A cysteine in a cysteine-rich loop lies at the heart of this site, beside a helix bearing several methionines. The target is a 2Fe-2S ferredoxin from Alphaproteobacteria, and the binder is a nanobody.

Target sequence: MKIFAKDRDGKEIEIEGRDGWTIMEMLREAGLPITAECGGACACATCHVYIDPEWVEKLTPASDMEVDMLDMALAVEPNSRLSCQLTCSEELDGIKVTLAPE

Starting nanobody: QVQLVESGGRLVQTGGSLRLSCAASGDSANIPMNGWFRQAPGKEREFVAAIQKDKLGTYYADSVAGRFTISRDNAKNTVALQMNSLKPEDTAIYYCAAMSSFSRHGSYDYWGQGTQVTVSS

The predicted pose of the binder on its target:
């Protein structure tokens, strides 16, 4: 599956996703500056991304834990998600994400 | 400002148990999240556990899930980490950390000085 990521400078990169891996893990493996301070435990917001509007409704809704953590993040928007909570799958082939500010 | 002080680190044997404590002082009213991190020699600091201040939410790294328990005593303004079934791989300096709602970065802003835990075989 393909992931289209935009970094904080607006530069786009295409990433080959691995089924069962999180979007956060794929972004980090591609060298994008995702701090992932808690390692994907949903205990920080340093993997915060914006989901392109065309993809928002296709995602599993954020859990209460993810919503609580996003409330602590910078520049939260209705399309904000924690990328460690999004798992690569064929249903997400072509997903577009943008790194949020830190 | 918030100050965090860890205590309880010591030498224990494999399979043993140890309880760490973190005392917070200063303005802790805006600390929604407390955590424990650790750093072994030659490695990057890694997440261990976290607890929400006003909810029952607890979070654990996979490497410690089922062995460690984080808890909070709001009356004493302390956070504890109960560590059971300790392994040599748990040897590290353990840091208490706090996430401030003022920073709005979603990361841990306050850190203690650390307490050494050594697990011998």
């Amino acid at each position: 599956m393909k992931i289209f990521a935009k970094d904080r400078d607006g530069k786009e990169i295409e990433i080959e996703g691995r089924d069962g891996w999180t979007i956060m893990e794929m972004l980090r493996e591609a060298g994008l500056p995702i701090t992932a301070e808690c390692g994907g435990a949903c205990a920080c917001a340093t993997c915060h991304v914006y989901i392109d509007p065309e993809w928002v409704e296709k995602l599993t809704p954020a859990s209460d834990m993810e919503v609580d953590m996003l409330d602590m993040a910078l520049a939260v928007e209705p399309n904000s998600r924690l990328s460690c909570q999004l798992t690569c799958s064929e249903e997400l082939d072509g997903i577009k994400v943008t790194l949020a500010p830190e | 400002q918030v100050q965090l002080v860890e205590s309880g680190g010591r030498l224990v044997q494999t399979g043993g148990s140890l309880r760490l404590s973190c005392a917070a002082s200063g303005d802790s009213a805006n600390i929604p999240m407390n955590g424990w991190f650790r750093q072994a020699p030659g490695k990057e600091r890694e997440f261990v556990a976290a607890i929400q201040k006003d909810k029952l939410g607890t979070y654990y790294a996979d490497s410690v899930a089922g062995r460690f328990t984080i808890s909070r005593d709001n009356a004493k303004n302390t956070v504890a980490l109960q560590m059971n079934s300790l392994k040599p791989e748990d040897t590290a300096i353990y840091y208490c950390a706090a996430m401030s709602s003022f920073s709005r970065h979603g990361s841990y802003d306050y850190w203690g000085q650390g307490t050494q835990v050594t697990v011998s075989s």

All structures and outcomes here are computed, and none has been confirmed by experiment. Numbering runs sequentially along each chain, without an antibody scheme, and every edit is to the binder.

The first mutant changes tyrosine 59 to leucine, histidine 105 to asparagine and tyrosine 108 to phenylalanine. Tyr59, in CDR2, rests on target Cys42, Ala43 and Met65. In CDR3, His105 grazes the target around Met72, while Tyr108 hydrogen-bonds to target Glu37 and the backbone of Ala43. The variant is predicted to leave the binder less able to bind. Leu59 loses target Cys42, and Phe108, lacking a hydroxyl, loses the Ala43 bond. Either loss may outweigh Asn105's new backbone bond to target Met72.

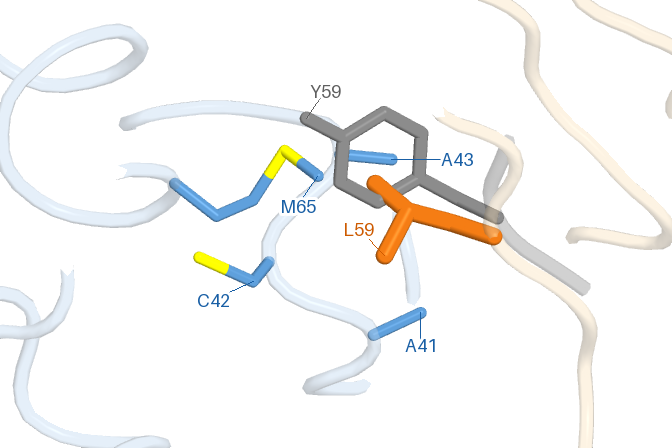
Tyrosine 59 to leucine, with the old side chain gray, the new one orange, and target Cys42, Ala43 and Met65 blue. The close-ups each come from a single predicted structure, whose polar contacts are dashed; the description keeps to bonds found in a majority of the models.

Again from the starting design, tyrosine 108 to leucine replaces just the ring lying against target Glu37. Predicted affinity falls sharply. No reliable binding arrangement emerges, perhaps because leucine supplies neither the flat ring nor the hydroxyl.

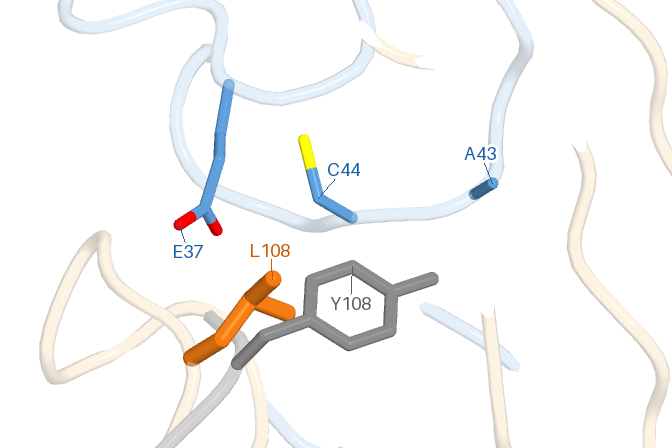
Tyrosine 108 to leucine, overlaid near target Glu37, Ala43 and Cys44.

The next mutant combines alanine 50 to valine, tyrosine 59 to phenylalanine and arginine 104 to isoleucine. Ala50 brushes target Ala43, which Tyr59 also contacts, and Arg104 pairs its backbone with that of target Leu74. Carrying these edits, the binder is expected to attach far less firmly. The modelled complex is uncertain, and no single edit can be blamed.

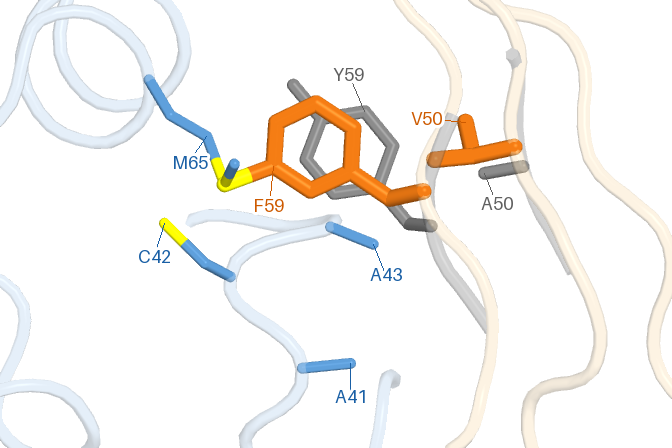
Tyrosine 59 to phenylalanine and alanine 50 to valine, beside target Cys42, Ala43 and Met65.

Glycine 106 to valine alters a CDR3 residue whose backbone hydrogen-bonds to target Ala45 and Met72. This variant is thought to be much less able to bind, and it finds no convincing placement. Backbones that approach so closely probably leave little room for a side chain.

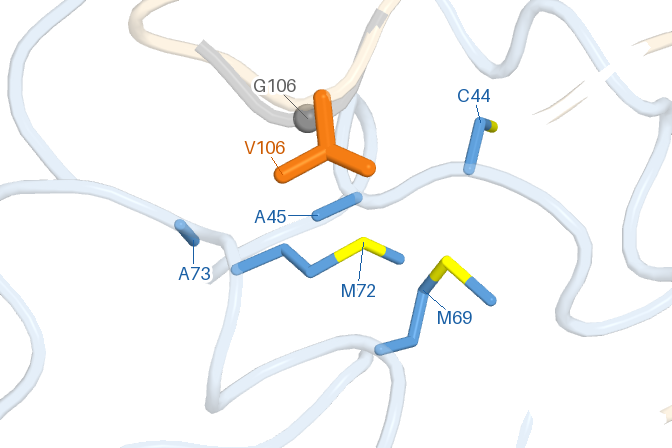
Glycine 106 to valine, among target Cys44, Ala45, Met69 and Met72.

Tyrosine 108 to histidine offers a different ring where the binder meets target Glu37 and Ala43. Computed affinity drops steeply, with no dependable structure. Although histidine can form hydrogen bonds, it may be too short to reach as the tyrosine hydroxyl does.

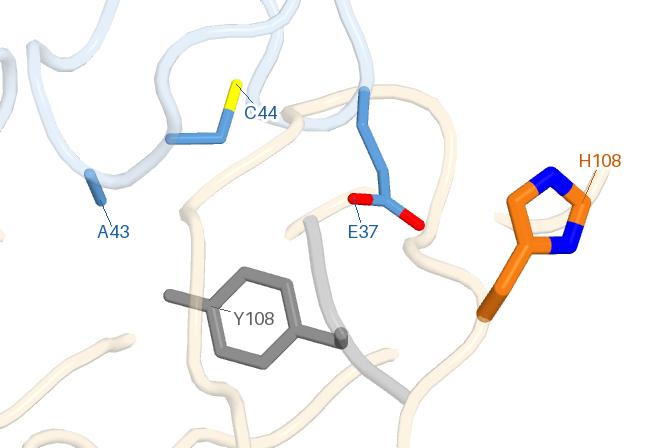
Tyrosine 108 to histidine, overlaid near target Glu37, Ala43 and Cys44.

Another mutant joins alanine 50 to threonine, arginine 104 to tyrosine and histidine 105 to asparagine, at positions near target Ala43, Leu74 and Met72 respectively. The binder is expected to attach less firmly. Tyr104 keeps the backbone bond, but framework Phe37 and Phe47 lose contact with target Glu37 and Cys38. New contacts on the helix may not repay a looser hold on the loop.

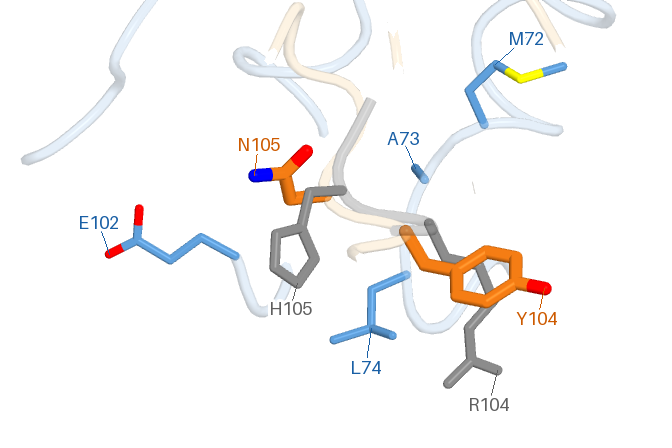
Arginine 104 to tyrosine and histidine 105 to asparagine, beside target Met72, Ala73 and Leu74.

Methionine 33 to tyrosine, methionine 99 to glycine and serine 107 to tyrosine come together next. Met33 contacts target Ala43 and Met69, Met99 sits against target Cys44, Met69 and Met72, and Ser107 skims target Glu37 and Thr46. The variant is predicted to be far less able to bind, and its placement is unresolved. A cavity left by Met99 is a plausible cause, though that edit is not isolated.

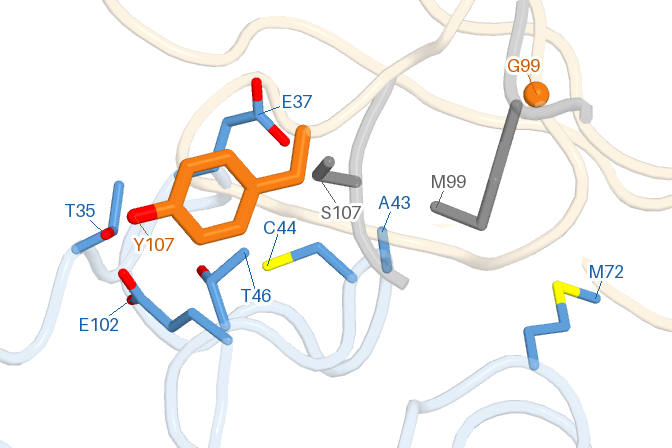
Serine 107 to tyrosine and methionine 99 to glycine, overlaid near target Glu37, Cys44, Thr46 and Met72.

Through glycine 106 to arginine, the binder gains a long, charged side chain where it bonds to target Ala45 and Met72. Its modelled affinity falls greatly. No credible complex forms, again suggesting crowding.

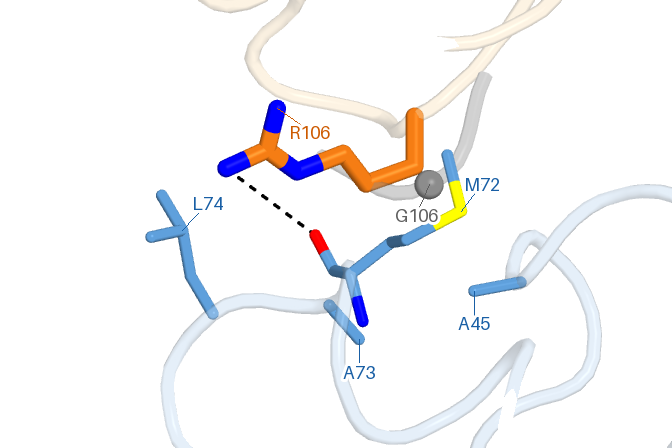
Glycine 106 to arginine, near target Ala45, Met72 and Leu74.

Carrying glycine 106 to leucine at the same backbone contact, the binder is expected to attach much less firmly. Its position is again uncertain. Since valine, arginine and leucine fare alike, the site probably needs glycine's small size or backbone freedom.

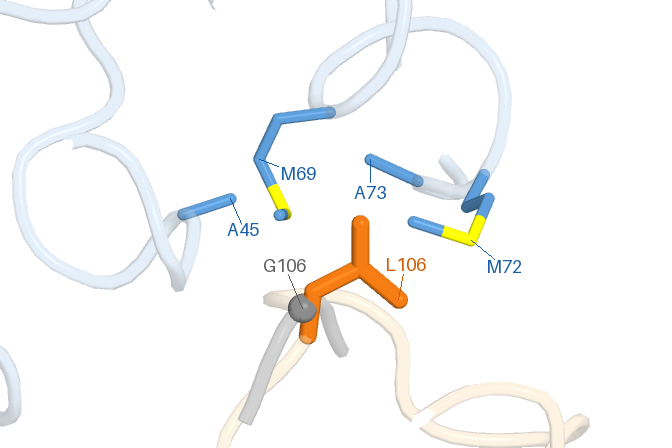
Glycine 106 to leucine, near target Ala45, Met69 and Met72.

The next mutant changes tyrosine 59 to isoleucine, arginine 104 to tyrosine and serine 107 to phenylalanine. The old residues respectively cover target Cys42, Ala43 and Met65, bond to Leu74, and skim Glu37 and Thr46. The variant is predicted to be better able to bind and becomes the best design so far. Ile59 fits against target Ala41, Ala43 and Met65, Tyr104 retains the backbone bond, and Phe107 spreads over target Thr35, Thr46 and Glu102. Binder Gln52 also gains a hydrogen bond to target Asp68. The added packing may help, but the credit belongs to the set.

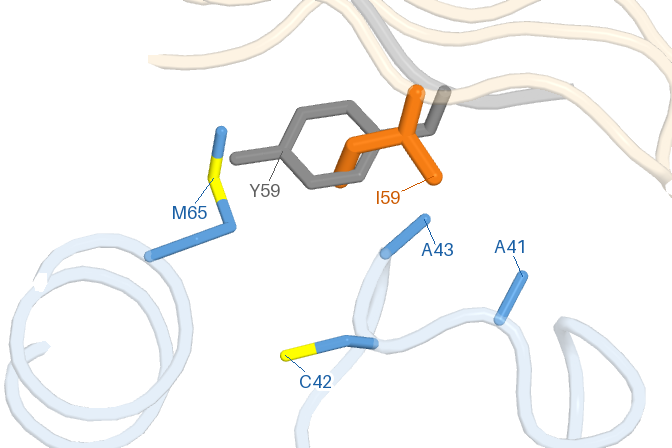
Tyrosine 59 to isoleucine, beside target Ala41, Ala43 and Met65.

On this new background, phenylalanine 107 to tyrosine adds a hydroxyl to the ring covering target Thr35, Thr46 and Glu102. Predicted affinity holds about steady, and phenylalanine stays. Tyr107 packs only against target Thr46, suggesting that the other contacts are dispensable.

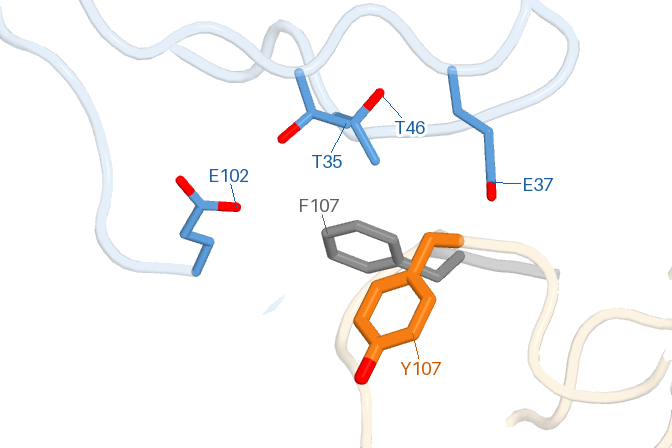
Phenylalanine 107 to tyrosine, beside target Thr35, Thr46 and Glu102.

Methionine 33 to phenylalanine alters a CDR1 residue that now rests only on target Met69. The binder is expected to attach more firmly, and the edit is carried forward. Phe33 reaches target Met65, Asp68, Met69 and Met72. Aromatic rings pack well with methionine, so this broad side chain probably covers the helix face more fully.

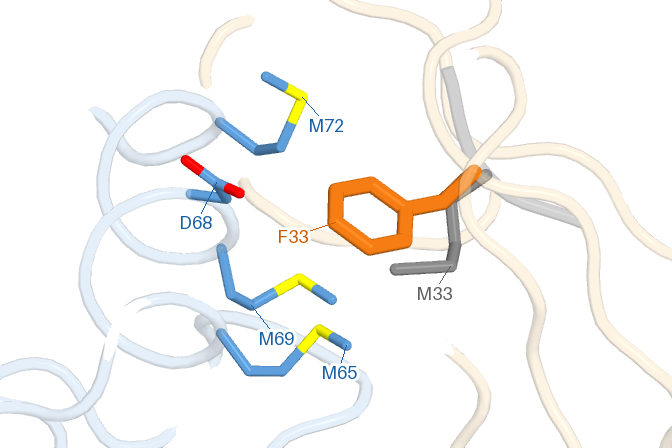
Methionine 33 to phenylalanine, against target Met65, Asp68, Met69 and Met72.

Alanine 50 to tyrosine, isoleucine 59 to valine and tyrosine 104 to histidine change two residues near target Ala43 and one on target Leu74. This variant is thought to be far less able to bind and is set aside. The modelled binder moves to another patch, with Tyr50 on target Asp52, Pro53 and Glu54. Tyrosine may be too bulky for the original interface, though the other edits could contribute.

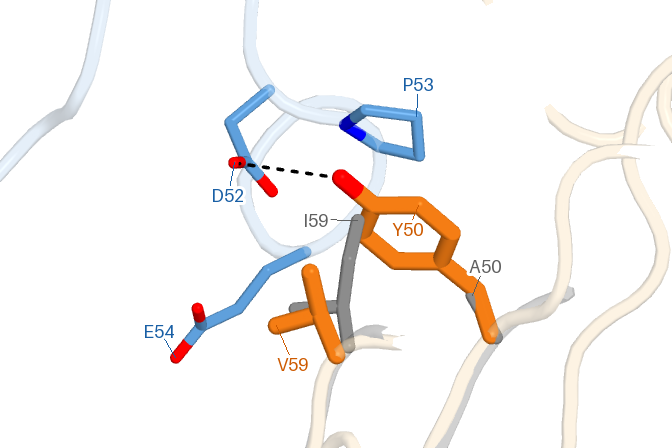
Isoleucine 59 to valine and alanine 50 to tyrosine, with the old binder overlaid, near target Asp52, Pro53 and Glu54.

The next mutant combines glycine 57 to serine, tyrosine 104 to arginine and histidine 105 to phenylalanine. Gly57 grazes target Met65, while Tyr104 and His105 make backbone bonds to target Leu74 and Met72. Computed affinity is little changed, and the edits are not kept. Arg104 adds hydrogen bonds to the target backbone at Asp71 and Ala73, but Phe105 loses the Met72 bond, so the effects may cancel.

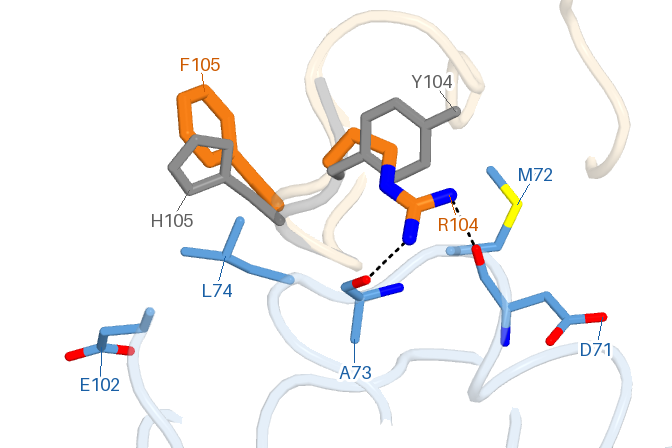
Tyrosine 104 to arginine and histidine 105 to phenylalanine, near target Asp71, Met72, Ala73 and Leu74.

Made alone, tyrosine 104 to arginine restores the starting residue where the ring lies on target Leu74. The binder is predicted to attach more firmly, making this the best design so far. Arg104 holds no consistent target contact here, so the contacts do not explain the gain.

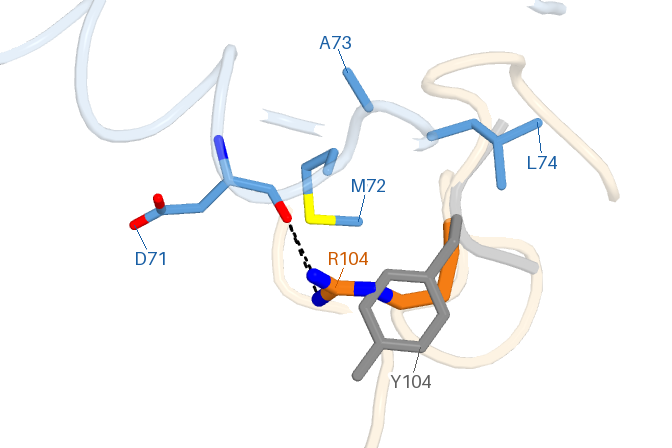
Tyrosine 104 to arginine, near target Asp71, Ala73 and Leu74.

Glycine 57 to proline changes the CDR2 residue that brushes target Met65. The variant is expected to be much less able to bind, and glycine stays. No trustworthy complex emerges. Serine was tolerated here alongside other edits, so proline's rigid backbone is the likely difficulty.

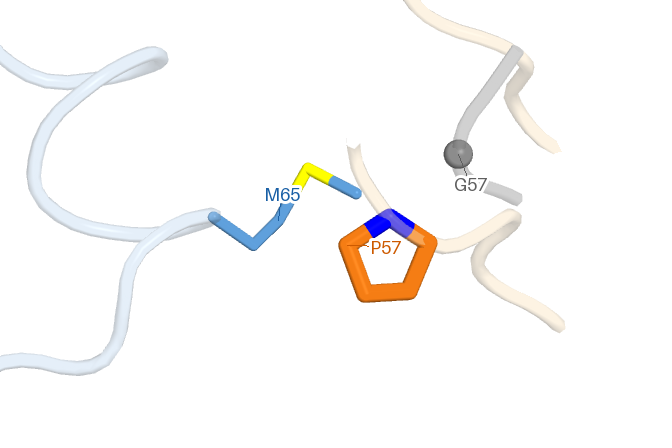
Glycine 57 to proline, overlaid near target Met65.

Asparagine 34 to threonine modifies a CDR1 residue with no lasting target contact. Predicted affinity stays about level, and the edit is dropped. Thr34 does not engage the target either, which probably explains the indifference.

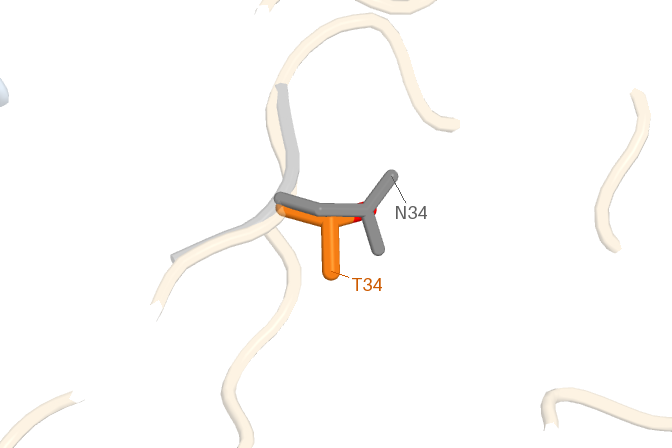
Asparagine 34 to threonine, with no target residue close enough to be drawn.

Phenylalanine 107 to methionine replaces a ring now lying on target Thr35, Glu37 and Thr46. The binder is expected to attach about as firmly, so phenylalanine remains. Met107 keeps the latter two contacts, suggesting that a flexible hydrophobic chain can stand in for the ring.

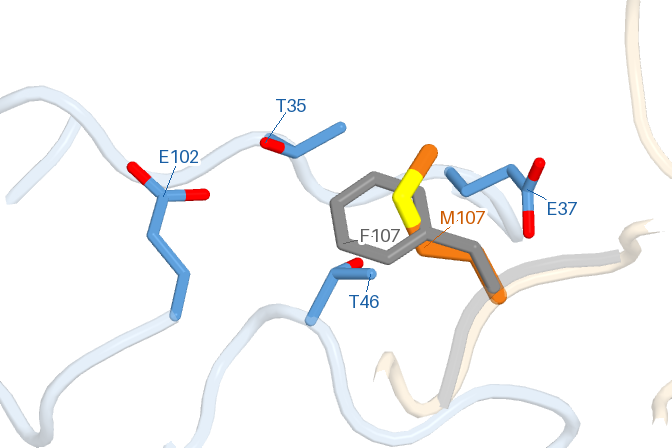
Phenylalanine 107 to methionine, beside target Thr35, Glu37 and Thr46.

The best design overall carries methionine 33 to phenylalanine, tyrosine 59 to isoleucine and serine 107 to phenylalanine. It is predicted to bind far better than the start, with a confidently modelled interface.

Final sequence: QVQLVESGGRLVQTGGSLRLSCAASGDSANIPFNGWFRQAPGKEREFVAAIQKDKLGTIYADSVAGRFTISRDNAKNTVALQMNSLKPEDTAIYYCAAMSSFSRHGFYDYWGQGTQVTVSS

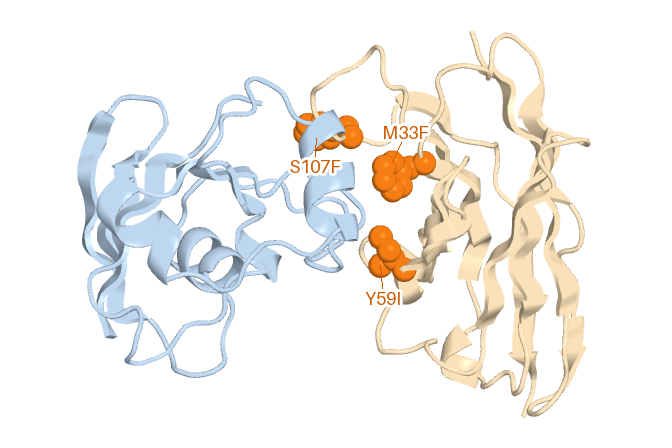
The whole final complex, with the target pale blue, the binder pale orange and the changed side chains as orange spheres.

The predictions favor a binder that grips both the cysteine loop and the methionine-rich helix. In CDR3, Gly106 bonds to the backbone of each, Met99 packs between them, and Tyr108 offers a ring to target Glu37 and a hydroxyl to Ala43. The helix suits phenylalanine at binder position 33, with polar Gln52 and charged Lys55 meeting target Asp68. Along the loop, framework Phe37 and Phe47 supply packing, and framework Arg45 forms a salt bridge with target Glu37.

Isoleucine at binder position 59 and a large side chain at 107 are favored as part of a combination, with phenylalanine, tyrosine and methionine about equal at 107. Arginine is preferred to tyrosine at 104. The predictions argue against adding a side chain at 106, replacing Tyr108 or placing proline at 57. Less certainly, because these edits never appear alone, they also discourage enlarging Ala50 or removing the side chain of Met99.